The starting design is an antibody Fv, modelled against a loop-rich face of a predicted Fe-Mo cluster-binding protein of the NifX family, from Campylobacterota.

Starting Fv: VH: QVQLVQSGAEVKKPGSSVKVSCKASGDTSGIPHVSWVRQAPGQGLEWMGGIIPLRGKTNYAPKFQDTVTITADKSTNTVYMEMRSLRSEDTAVYYCASTNPNLGPGFAFDPWGQGTLVTVSS VL: QSALTQPASVSGSPGQSITISCTGTSSDIGRYGYVSWYQQHPGKAPKLMIFDDSKRPSGVSNRFSGSKSGNTASLTISGLQVEDEADYYCSSRINLSPIYVFGGGTKLTVL

Target: MRVVYPTDENMGYLSRRGAHFGKAKFYTIIILEDGKIVDVDVIENPGHSSGACANAVSNIMALNPDALVVSGIGGSPAAKFAEAGLDVYYDPESPTVEKSIEKLLKNELKNISGQGTCSAH

Predicted starting complex, target first:
């Protein structure tokens, strides 16, 4: 199972999470088997340096994700992920992938597929 | 707006396989998932597995993981369920069902196919 | 957890209200689960009546309502009609697995 996190660092699951899913420097991919982390990949976000979020959905889908975890997401990209059958979980609080994945594995994050969020900031 | 039409009833011998088709028509641009659900005579609904047709990603209930293969043909908007090593206990109506992005994050099933009766007897 | 618990049968008279329960665990129905309800008449495919715990799809009568409290979901049918006589199934999708589980079904009889 492949879980994608937008991140600002290339530090594996210790990476700090990005505030905007389309503008993060990296995508950190957590590979899960039987509820355990078995591998971690880190990919540079090709859309980061361009500043454009237009390709963020296609860039993330190209990673072959089973789930995406975001700190916030707009209604338009949320609808596109839902059309692609991708689960999207909302975590506005965890600072790192490690803290967020712990919550996800405990079923403590809301599935928001198809729904936009309001960023607190 | 989406309709699911399944292949016709089948009679099979124990130990054989069956391949049931599920063709989507209408506005198919918004079908994120297709699932297979079976119902043995006089019994309840049992989820078997599903596929994301555009991505080819599958997921199976543990009970069916070794005997069921779900595939999709995007060019024909058709999903297939193949069940191997059939037993008499596999006699059931087999439904396909799709999800819709407008049915929220629970991915509820709407619409359903009409069902396909598979009878396994010697 | 492979199945949700429903009563095997319930009954009511035309015009009355009835409630069908569906009990699971925190991993399927709980705070972050989403429950759906299906109606099935004999020989027919199931029909979606309620999704996301309490929402009705277009074309479903407002006599059908859903609710959830803790690990128990409920389907309530008000103004009971003979045509409501059917089997009713609850379902939930388990996050991260992701698999679906169905309740055992409830036969509603309208007397």
């Amino acid at each position: 199972m492949r879980v994608v996190y937008p991140t600002d660092e290339n530090m594996g699951y210790l990476s700090r999470r990005g505030a905007h899913f389309g503008k993060a420097k990296f995508y950190t991919i957590i590979i899960l088997e039987d509820g355990k982390i078995v591998d971690v990949d880190v990919i540079e976000n090709p859309g980061h340096s361009s500043g454009a979020c237009a390709n963020a959905v296609s860039n993330i889908m190209a990673l072959n994700p089973d789930a995406l975890v975001v700190s916030g997401i707009g209604g338009s990209p949320a609808a596109k992920f839902a059309e692609a059958g991708l689960d999207v979980y909302y975590d506005p609080e965890s600072p790192t992938v490690e803290k967020s994945i712990e919550k996800l594995l405990k079923n403590e994050l809301k599935n928001i597929s198809g729904q936009g969020t309001c960023s607190a900031h | 707006q989406v309709q699911l039409v399944q292949s016709g009833a089948e009679v099979k011998k124990p130990g054989s396989s069956v391949k049931v088709s599920c063709k989507a028509s209408g506005d198919t641009s918004g079908i994120p998932h297709v699932s297979w659900v079976r119902q043995a005579p006089g019994q309840g609904l049992e989820w078997m597995g599903g596929i994301i047709p555009l991505r080819g990603k599958t997921n199976y209930a543990p009970k069916f993981q070794d005997t069921v293969t779900i595939t999709a043909d995007k060019s024909t908007n058709t999903v297939y369920m193949e069940m191997r090593s059939l037993r008499s206990e596999d006699t059931a109506v087999y439904y396909c069902a799709s999800t819709n992005p407008n049915l929220g994050p629970g991915f509820a099933f709407d619409p359903w196919g009409q069902g396909t009766l598979v009878t396994v007897s010697s | 957890q492979s199945a949700l618990t429903q009563p095997a049968s319930v009954s009511g008279s035309p015009g009355q209200s009835i409630t069908i329960s569906c009990t699971g665990t925190s991993s399927d129905i709980g705070r972050y689960g989403y429950v759906s309800w299906y109606q099935q008449h004999p020989g027919k495919a199931p029909k979606l009546m309620i999704f996301d715990d309490s929402k009705r799809p277009s074309g479903v009568s407002n006599r059908f309502s859903g609710s959830k409290s803790g690990n128990t979901a409920s389907l309530t049918i008000s103004g009971l009609q003979v045509e409501d006589e059917a089997d009713y199934y609850c379902s939930s999708r388990i996050n991260l697995s992701p698999i679906y589980v169905f309740g055992g079904g409830t036969k509603l009889t309208v007397l």

Every structure and every change in binding here comes from computation, with nothing measured. Numbering runs sequentially along each chain, without an antibody scheme. Binder residues carry VH or VL, and all others are the target's.

VH Arg55 and VH Lys57 reach the stretch from Met61 to Asp66, while CDR-H3 lies against Ala82, Glu83 and the loop around Ser113. VL Tyr32 covers Glu108 to Lys110, VL Arg93 pairs with Asp87, and VL Leu96 rests among Met1, Leu104 and Leu105. This is the current lead until a design surpasses it.

## VH Pro32 and Phe107

VH Pro32 grazes Ala82, Glu83 and Gly85, and VH Phe107 leans on Ser113. Is the interaction likely to be reinforced by VH Pro32→Gly/VH Phe107→Tyr?

No, it is likely to be badly undermined. The variant cannot be placed reliably on the target, so no contacts tell us which mutation is responsible.

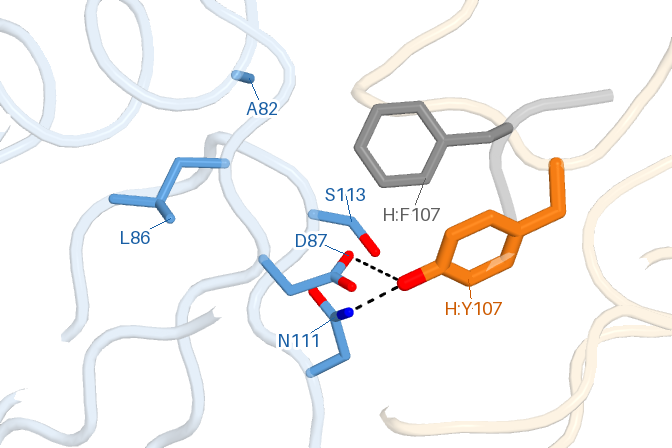
VH Phe107→Tyr, with the old side chain gray, the new one orange and target residues, including Ala82, Asp87 and Ser113, blue. Each close-up shows one of several predicted models, with close polar atoms joined by dashes; the text follows the consensus of the predictions, so the two can differ.

## VL Tyr32 and Leu96

VL Tyr32 lies along Glu108 to Lys110, and VL Leu96 meets Met1, Leu104 and Leu105. Following VL Tyr32→Trp/VL Leu96→His, how does the design compare with the current lead?

It is predicted to bind far worse. Again no dependable bound arrangement emerges, and the two effects cannot be separated.

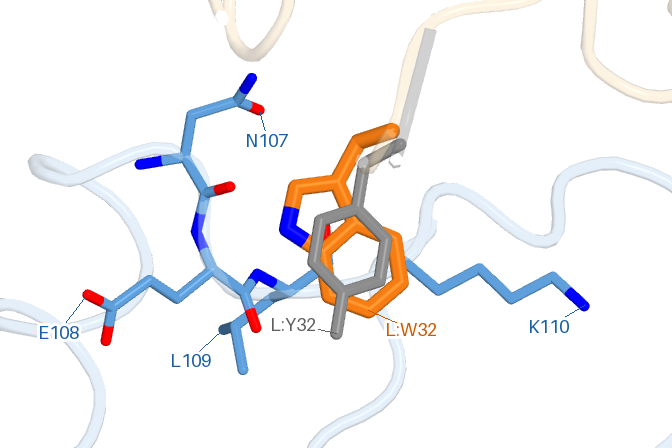
VL Tyr32→Trp, overlaid on the earlier pose beside Asn107 to Lys110.

## VH Phe107 and VL Asn95

VH Phe107 touches Ser113, while VL Asn95 touches Tyr89 and hydrogen-bonds to Asn107. Is predicted binding better after VH Phe107→Trp/VL Asn95→His, or not?

Better, yes, and both mutations enter the current lead. VH Trp107 meets Ala82 and hydrogen-bonds to Asp87, using a ring NH that phenylalanine lacks. VL His95 keeps the old partners and adds a hydrogen bond to the Leu104 backbone. Either ring may help by combining packing with a polar bond.

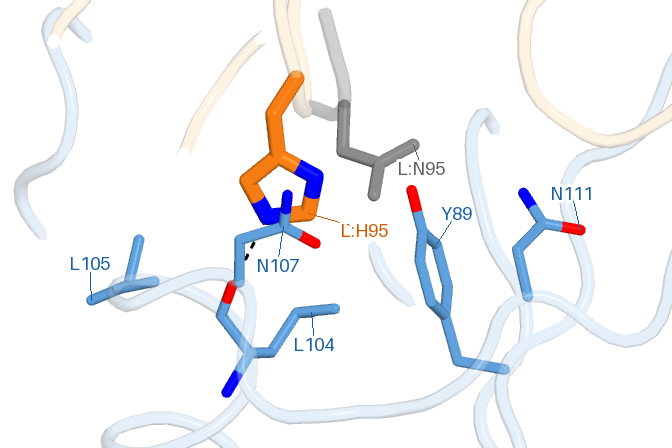
VL Asn95→His with Tyr89, Leu104 and Asn107.

## VH Leu54 and Pro105

VH Leu54 skims Glu83 and Ala84, and VH Pro105 rests on Asn111. How would you characterise the impact of VH Leu54→Ile/VH Pro105→Ser on the bound state?

The modelled complex is destabilised. VH Ile54 reaches Ala84 and VH Ser105 makes a backbone hydrogen bond with Ser113, but VH Trp107 loses Ala82. Removing a rigid proline may loosen CDR-H3, though either mutation could be at fault.

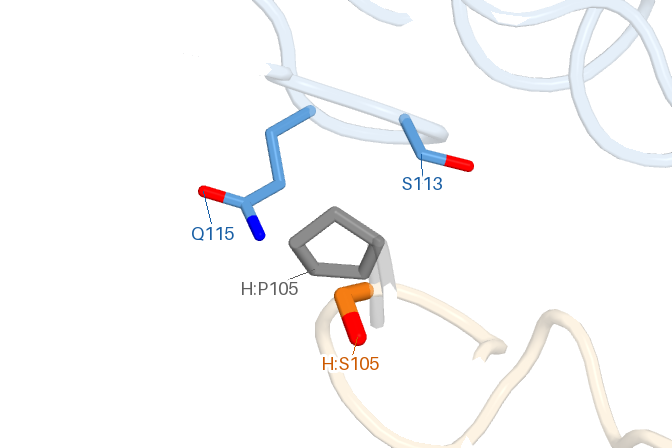
VH Pro105→Ser with Ser113 and Gln115.

## VL Leu96

In the current lead, VL Leu96 nestles against Met1, Tyr89, Leu104 and Leu105. Is VL Leu96→His likely to reinforce the interaction?

No, it likely undermines it severely, despite hydrogen bonds to Tyr89, Asn107 and the Leu104 backbone. VL His95 loses its own bond to that backbone. Burying a polar ring in this greasy patch probably costs more than the new bonds repay.

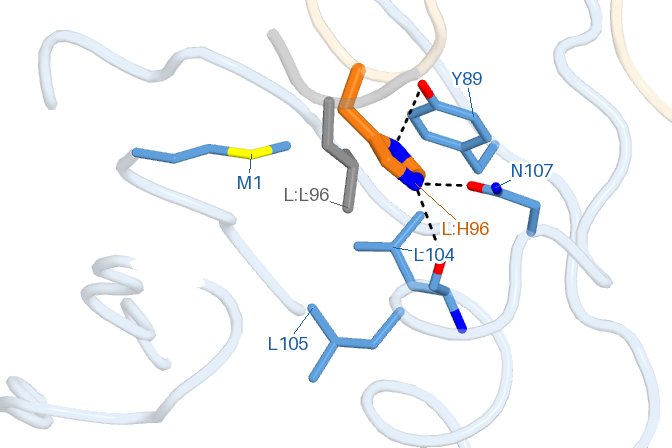
VL Leu96→His among Met1, Tyr89, Leu104, Leu105 and Asn107.

## VH Gly104 and VL Arg31

VH Gly104 just brushes Ser113, and VL Arg31 has no lasting partner. After VH Gly104→Asp/VL Arg31→Leu, how does binding compare with the current lead's?

It is predicted to be weaker. VH Asp104 forms a salt bridge with Lys110 and VL Leu31 a backbone hydrogen bond with Asn107, and further contacts appear elsewhere. However, VH Pro101 and VH Trp107 both lose Ala82, which may outweigh those gains.

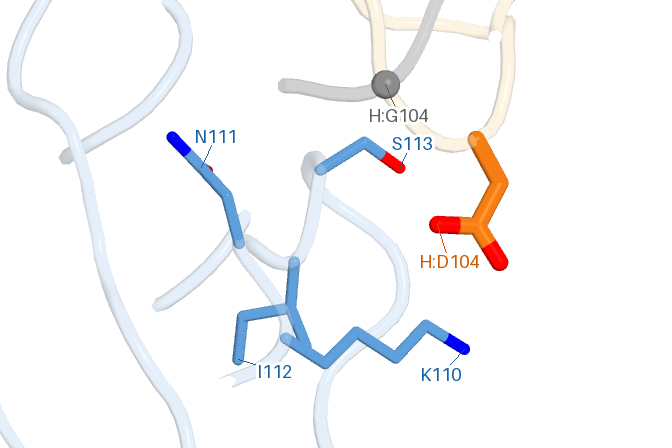
VH Gly104→Asp beside Lys110 to Ser113.

## VH Pro101 and VL Tyr32

VH Pro101 sits against Ala82 and Glu83, and VL Tyr32, in this model, against Asn107. Does VH Pro101→Val/VL Tyr32→Asn improve predicted binding, or not?

It is about unchanged, so the current lead stays. VH Val101 keeps proline's contacts, and VL Asn32 stays against Asn107 and hydrogen-bonds to its backbone, perhaps compensating for the missing ring.

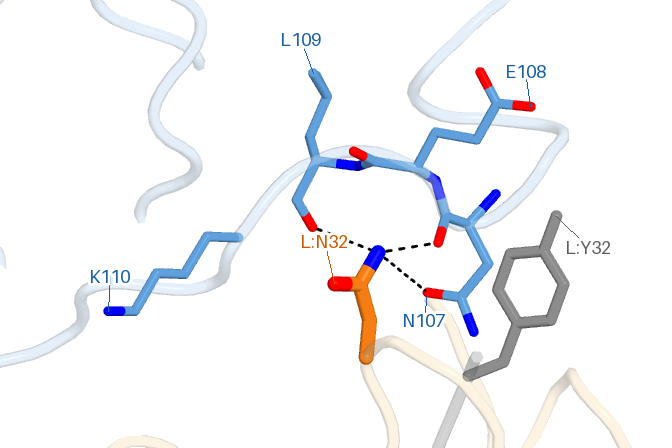
VL Tyr32→Asn beside Asn107 to Lys110.

## VL Gly33

VL Gly33 makes no consistent contact with the target. What does VL Gly33→Asp do to the bound state?

It is predicted to stabilise it, and the mutation joins the current lead. VL Asp33 hydrogen-bonds to Asn107. As the only change, it earns the credit, probably because a carboxylate can accept a bond where glycine has no side chain to offer.

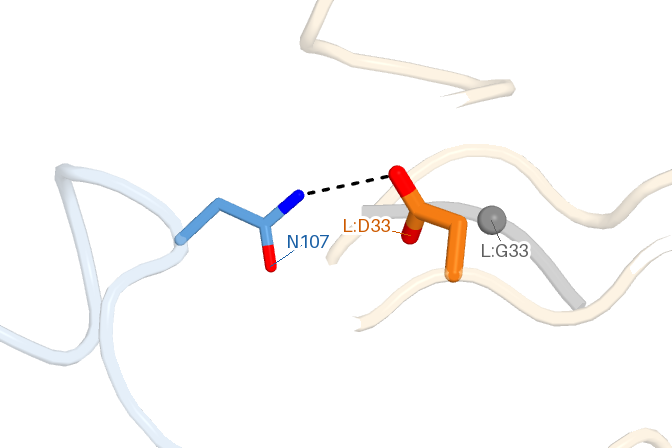
VL Gly33→Asp with Asn107.

## VH Lys57 and VL Leu96

VH Lys57 forms a salt bridge with Asp66, and VL Leu96 contacts Met1, Tyr89, Leu104 and Leu105. Should we expect VH Lys57→Arg/VL Leu96→Asn to reinforce the interaction?

No, it is likely much weakened. VH Arg57 preserves the bridge. VL Asn96 hydrogen-bonds to Tyr89 and the Leu104 backbone but leaves Leu105. Given the histidine result there, suspicion falls on replacing the leucine with another polar group.

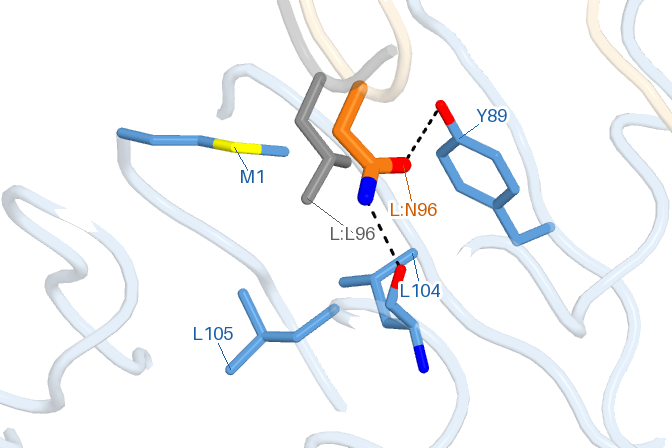
VL Leu96→Asn among Met1, Tyr89, Leu104 and Leu105.

## VH Pro101 and Trp107

VH Pro101 meets Ala82 and Glu83, while VH Trp107 covers Ala82 and Gly85 and bonds to Asp87. How does VH Pro101→Leu/VH Trp107→Pro fare against the current lead?

Its computed binding is worse. VH Leu101 retains the old contacts, but VH Pro107 has no regular partner, so losing the large indole seems the likelier cause.

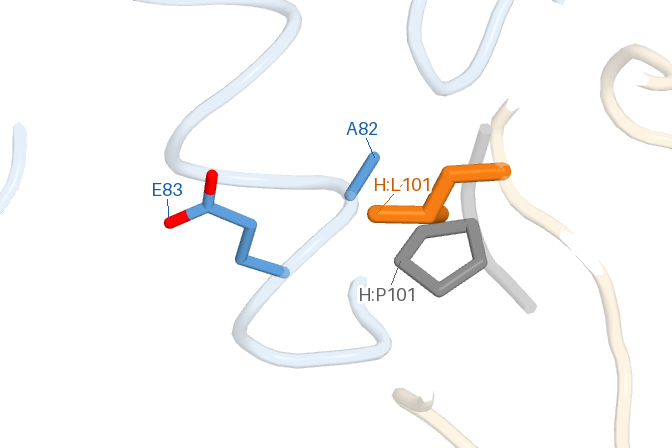
VH Pro101→Leu with Ala82 and Glu83.

## VH Pro101 and VL Arg93

VH Pro101 lies on Ala82 and Glu83, and VL Arg93 forms a salt bridge with Asp87. Is modelled binding better after VH Pro101→His/VL Arg93→His?

No, it is worse. VH His101 keeps the same neighbours, but VL His93 hardly reaches Asp87. Histidine is shorter than arginine and mostly uncharged, and the lost bridge plausibly explains the decline.

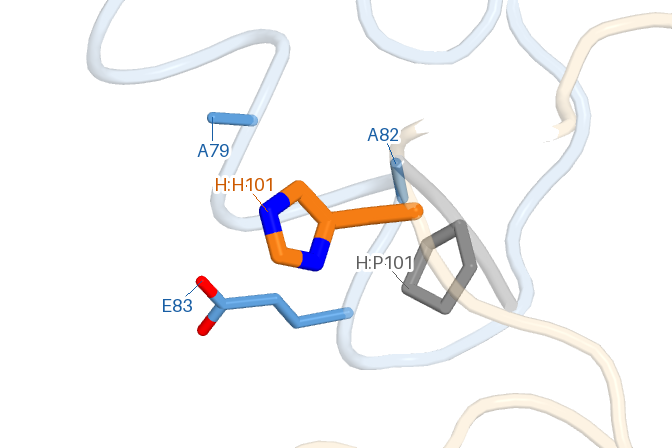
VH Pro101→His with Ala79, Ala82 and Glu83.

## VL Ser26 and Tyr32

VL Ser26 has no settled contact, whereas VL Tyr32 spans Asn107 to Lys110. How would you describe the bound state after VL Ser26→Phe/VL Tyr32→Met?

It is predicted to be less stable. Neither new side chain holds on to the target, which suggests that flexible methionine cannot replace tyrosine's flat surface.

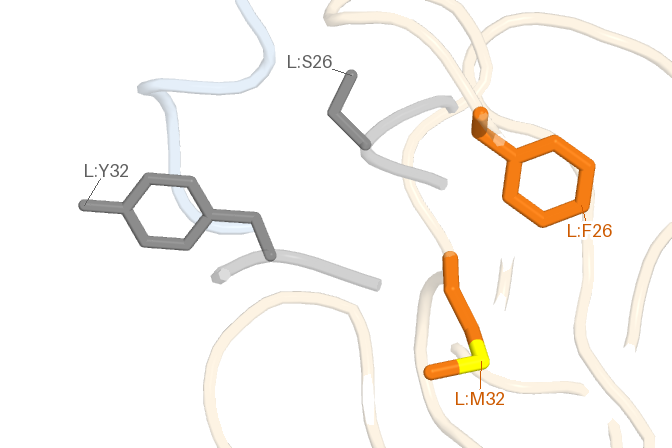
VL Ser26→Phe/VL Tyr32→Met, with no target residue near enough to draw.

## VL Leu96 again

VL Leu96 still lies among Met1, Tyr89, Leu104 and Leu105. Is the interaction likely to be strengthened by VL Leu96→Ser?

No, a large loss is expected. VL Ser96 only grazes Met1 and Tyr89, and appears too small and polar to cover this hydrophobic patch.

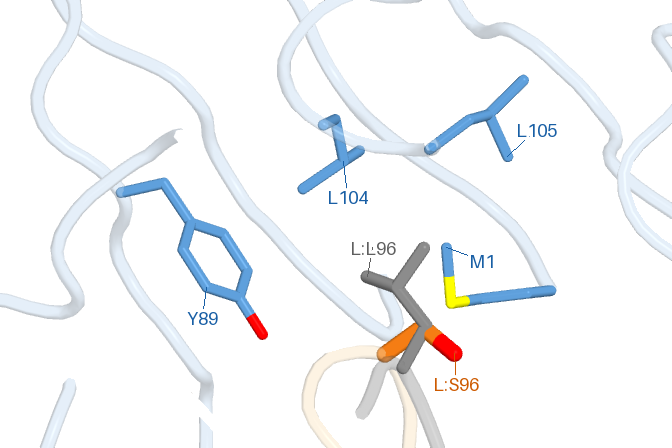
VL Leu96→Ser with Met1, Tyr89, Leu104 and Leu105.

## VH Val34 and VL Pro98

Neither VH Val34 nor VL Pro98 engages the target consistently. Following VH Val34→Ile/VL Pro98→Lys, where does the design stand against the current lead?

It is predicted to bind better, and both mutations are carried forward. VL Lys98 forms a salt bridge with Asp87 and hydrogen-bonds to the Asp66 backbone. A long, positive side chain suits this acidic spot and is the likelier contributor. VH Ile34 gains no contact, though it could act indirectly.

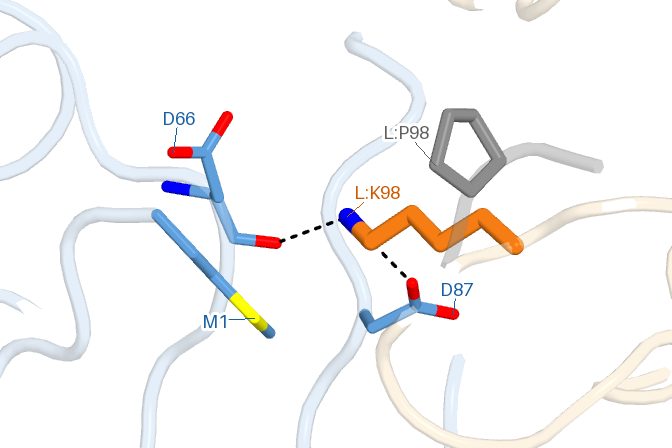
VL Pro98→Lys with Met1, Asp66 and Asp87.

## VL Tyr32

VL Tyr32 now rests along Glu108, Leu109 and Lys110. Is predicted binding better after VL Tyr32→Thr, or not?

It is worse. VL Thr32 merely brushes Asn107, and amid other gains and losses VL Tyr34 gives up its bond to the Asn111 backbone. Threonine probably lacks the reach to cover this loop.

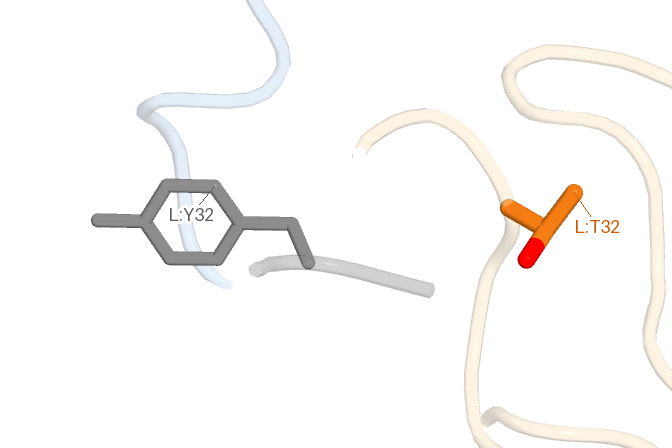
VL Tyr32→Thr, with no target residue in drawing range.

## VL Tyr32 again

With VL Tyr32 still across Glu108 to Lys110, what impact does VL Tyr32→Leu have on the bound state?

The computed complex is destabilised. VL Leu32 makes only glancing contact with Asn107, so hydrophobicity alone seems insufficient. Leucine supplies neither tyrosine's broad face nor the hydrogen bond seen with asparagine.

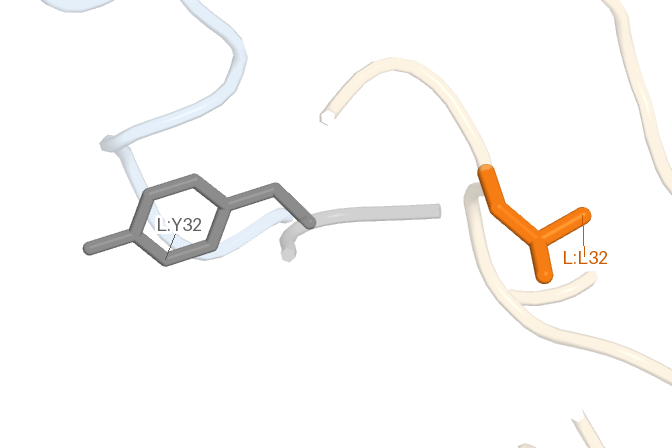
VL Tyr32→Leu, with no target residue close enough to show.

## VH His33 and Pro101

VH His33 lightly touches Gly85, and VH Pro101 meets Ala82 and Glu83. Is VH His33→Gly/VH Pro101→Val likely to reinforce the interaction?

No, it likely leaves it much as it is, and neither mutation is kept. VH Gly33 loses a contact that was already marginal, while VH Val101 again appears to stand in for proline.

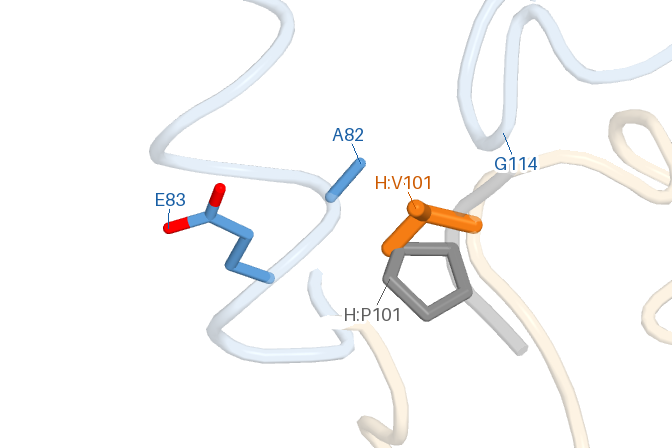
VH Pro101→Val with Ala82, Glu83 and Gly114.

## What the target wants

The best design carries VH Val34→Ile/VH Phe107→Trp/VL Gly33→Asp/VL Asn95→His/VL Pro98→Lys. Its interface is modelled with confidence, and it is predicted to bind far better than the start.

Final Fv: VH: QVQLVQSGAEVKKPGSSVKVSCKASGDTSGIPHISWVRQAPGQGLEWMGGIIPLRGKTNYAPKFQDTVTITADKSTNTVYMEMRSLRSEDTAVYYCASTNPNLGPGWAFDPWGQGTLVTVSS VL: QSALTQPASVSGSPGQSITISCTGTSSDIGRYDYVSWYQQHPGKAPKLMIFDDSKRPSGVSNRFSGSKSGNTASLTISGLQVEDEADYYCSSRIHLSKIYVFGGGTKLTVL

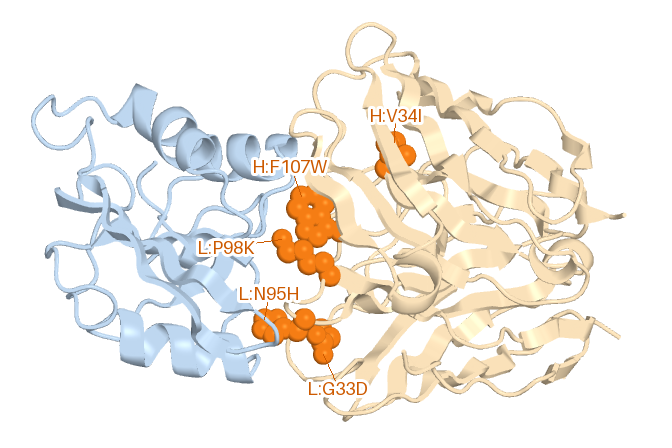
The final complex, with the target pale blue, the binder pale orange and the changed side chains as orange spheres.

Above all, the predictions favor hydrophobic leucine at VL 96, against Met1, Leu104 and Leu105. Around Asp66 and Asp87 they favor long, positive side chains, supplied by VH Lys57, VL Arg93 and VL Lys98, along with an aromatic hydrogen-bond donor in VH Trp107. Asn107 suits polar partners such as VL Asp33 and VL His95, and Glu108 to Lys110 suits the broad ring of VL Tyr32. VH Arg55, VH Pro101, VH Pro105 and VL Tyr34 complete the interface, with valine apparently tolerated at VH 101.

The predictions argue against polar residues at VL 96, even ones that add hydrogen bonds, and against threonine or leucine at VL 32. Less directly, since those mutations come in pairs, they also discourage methionine at VL 32 and removing the side chains that hold Asp87.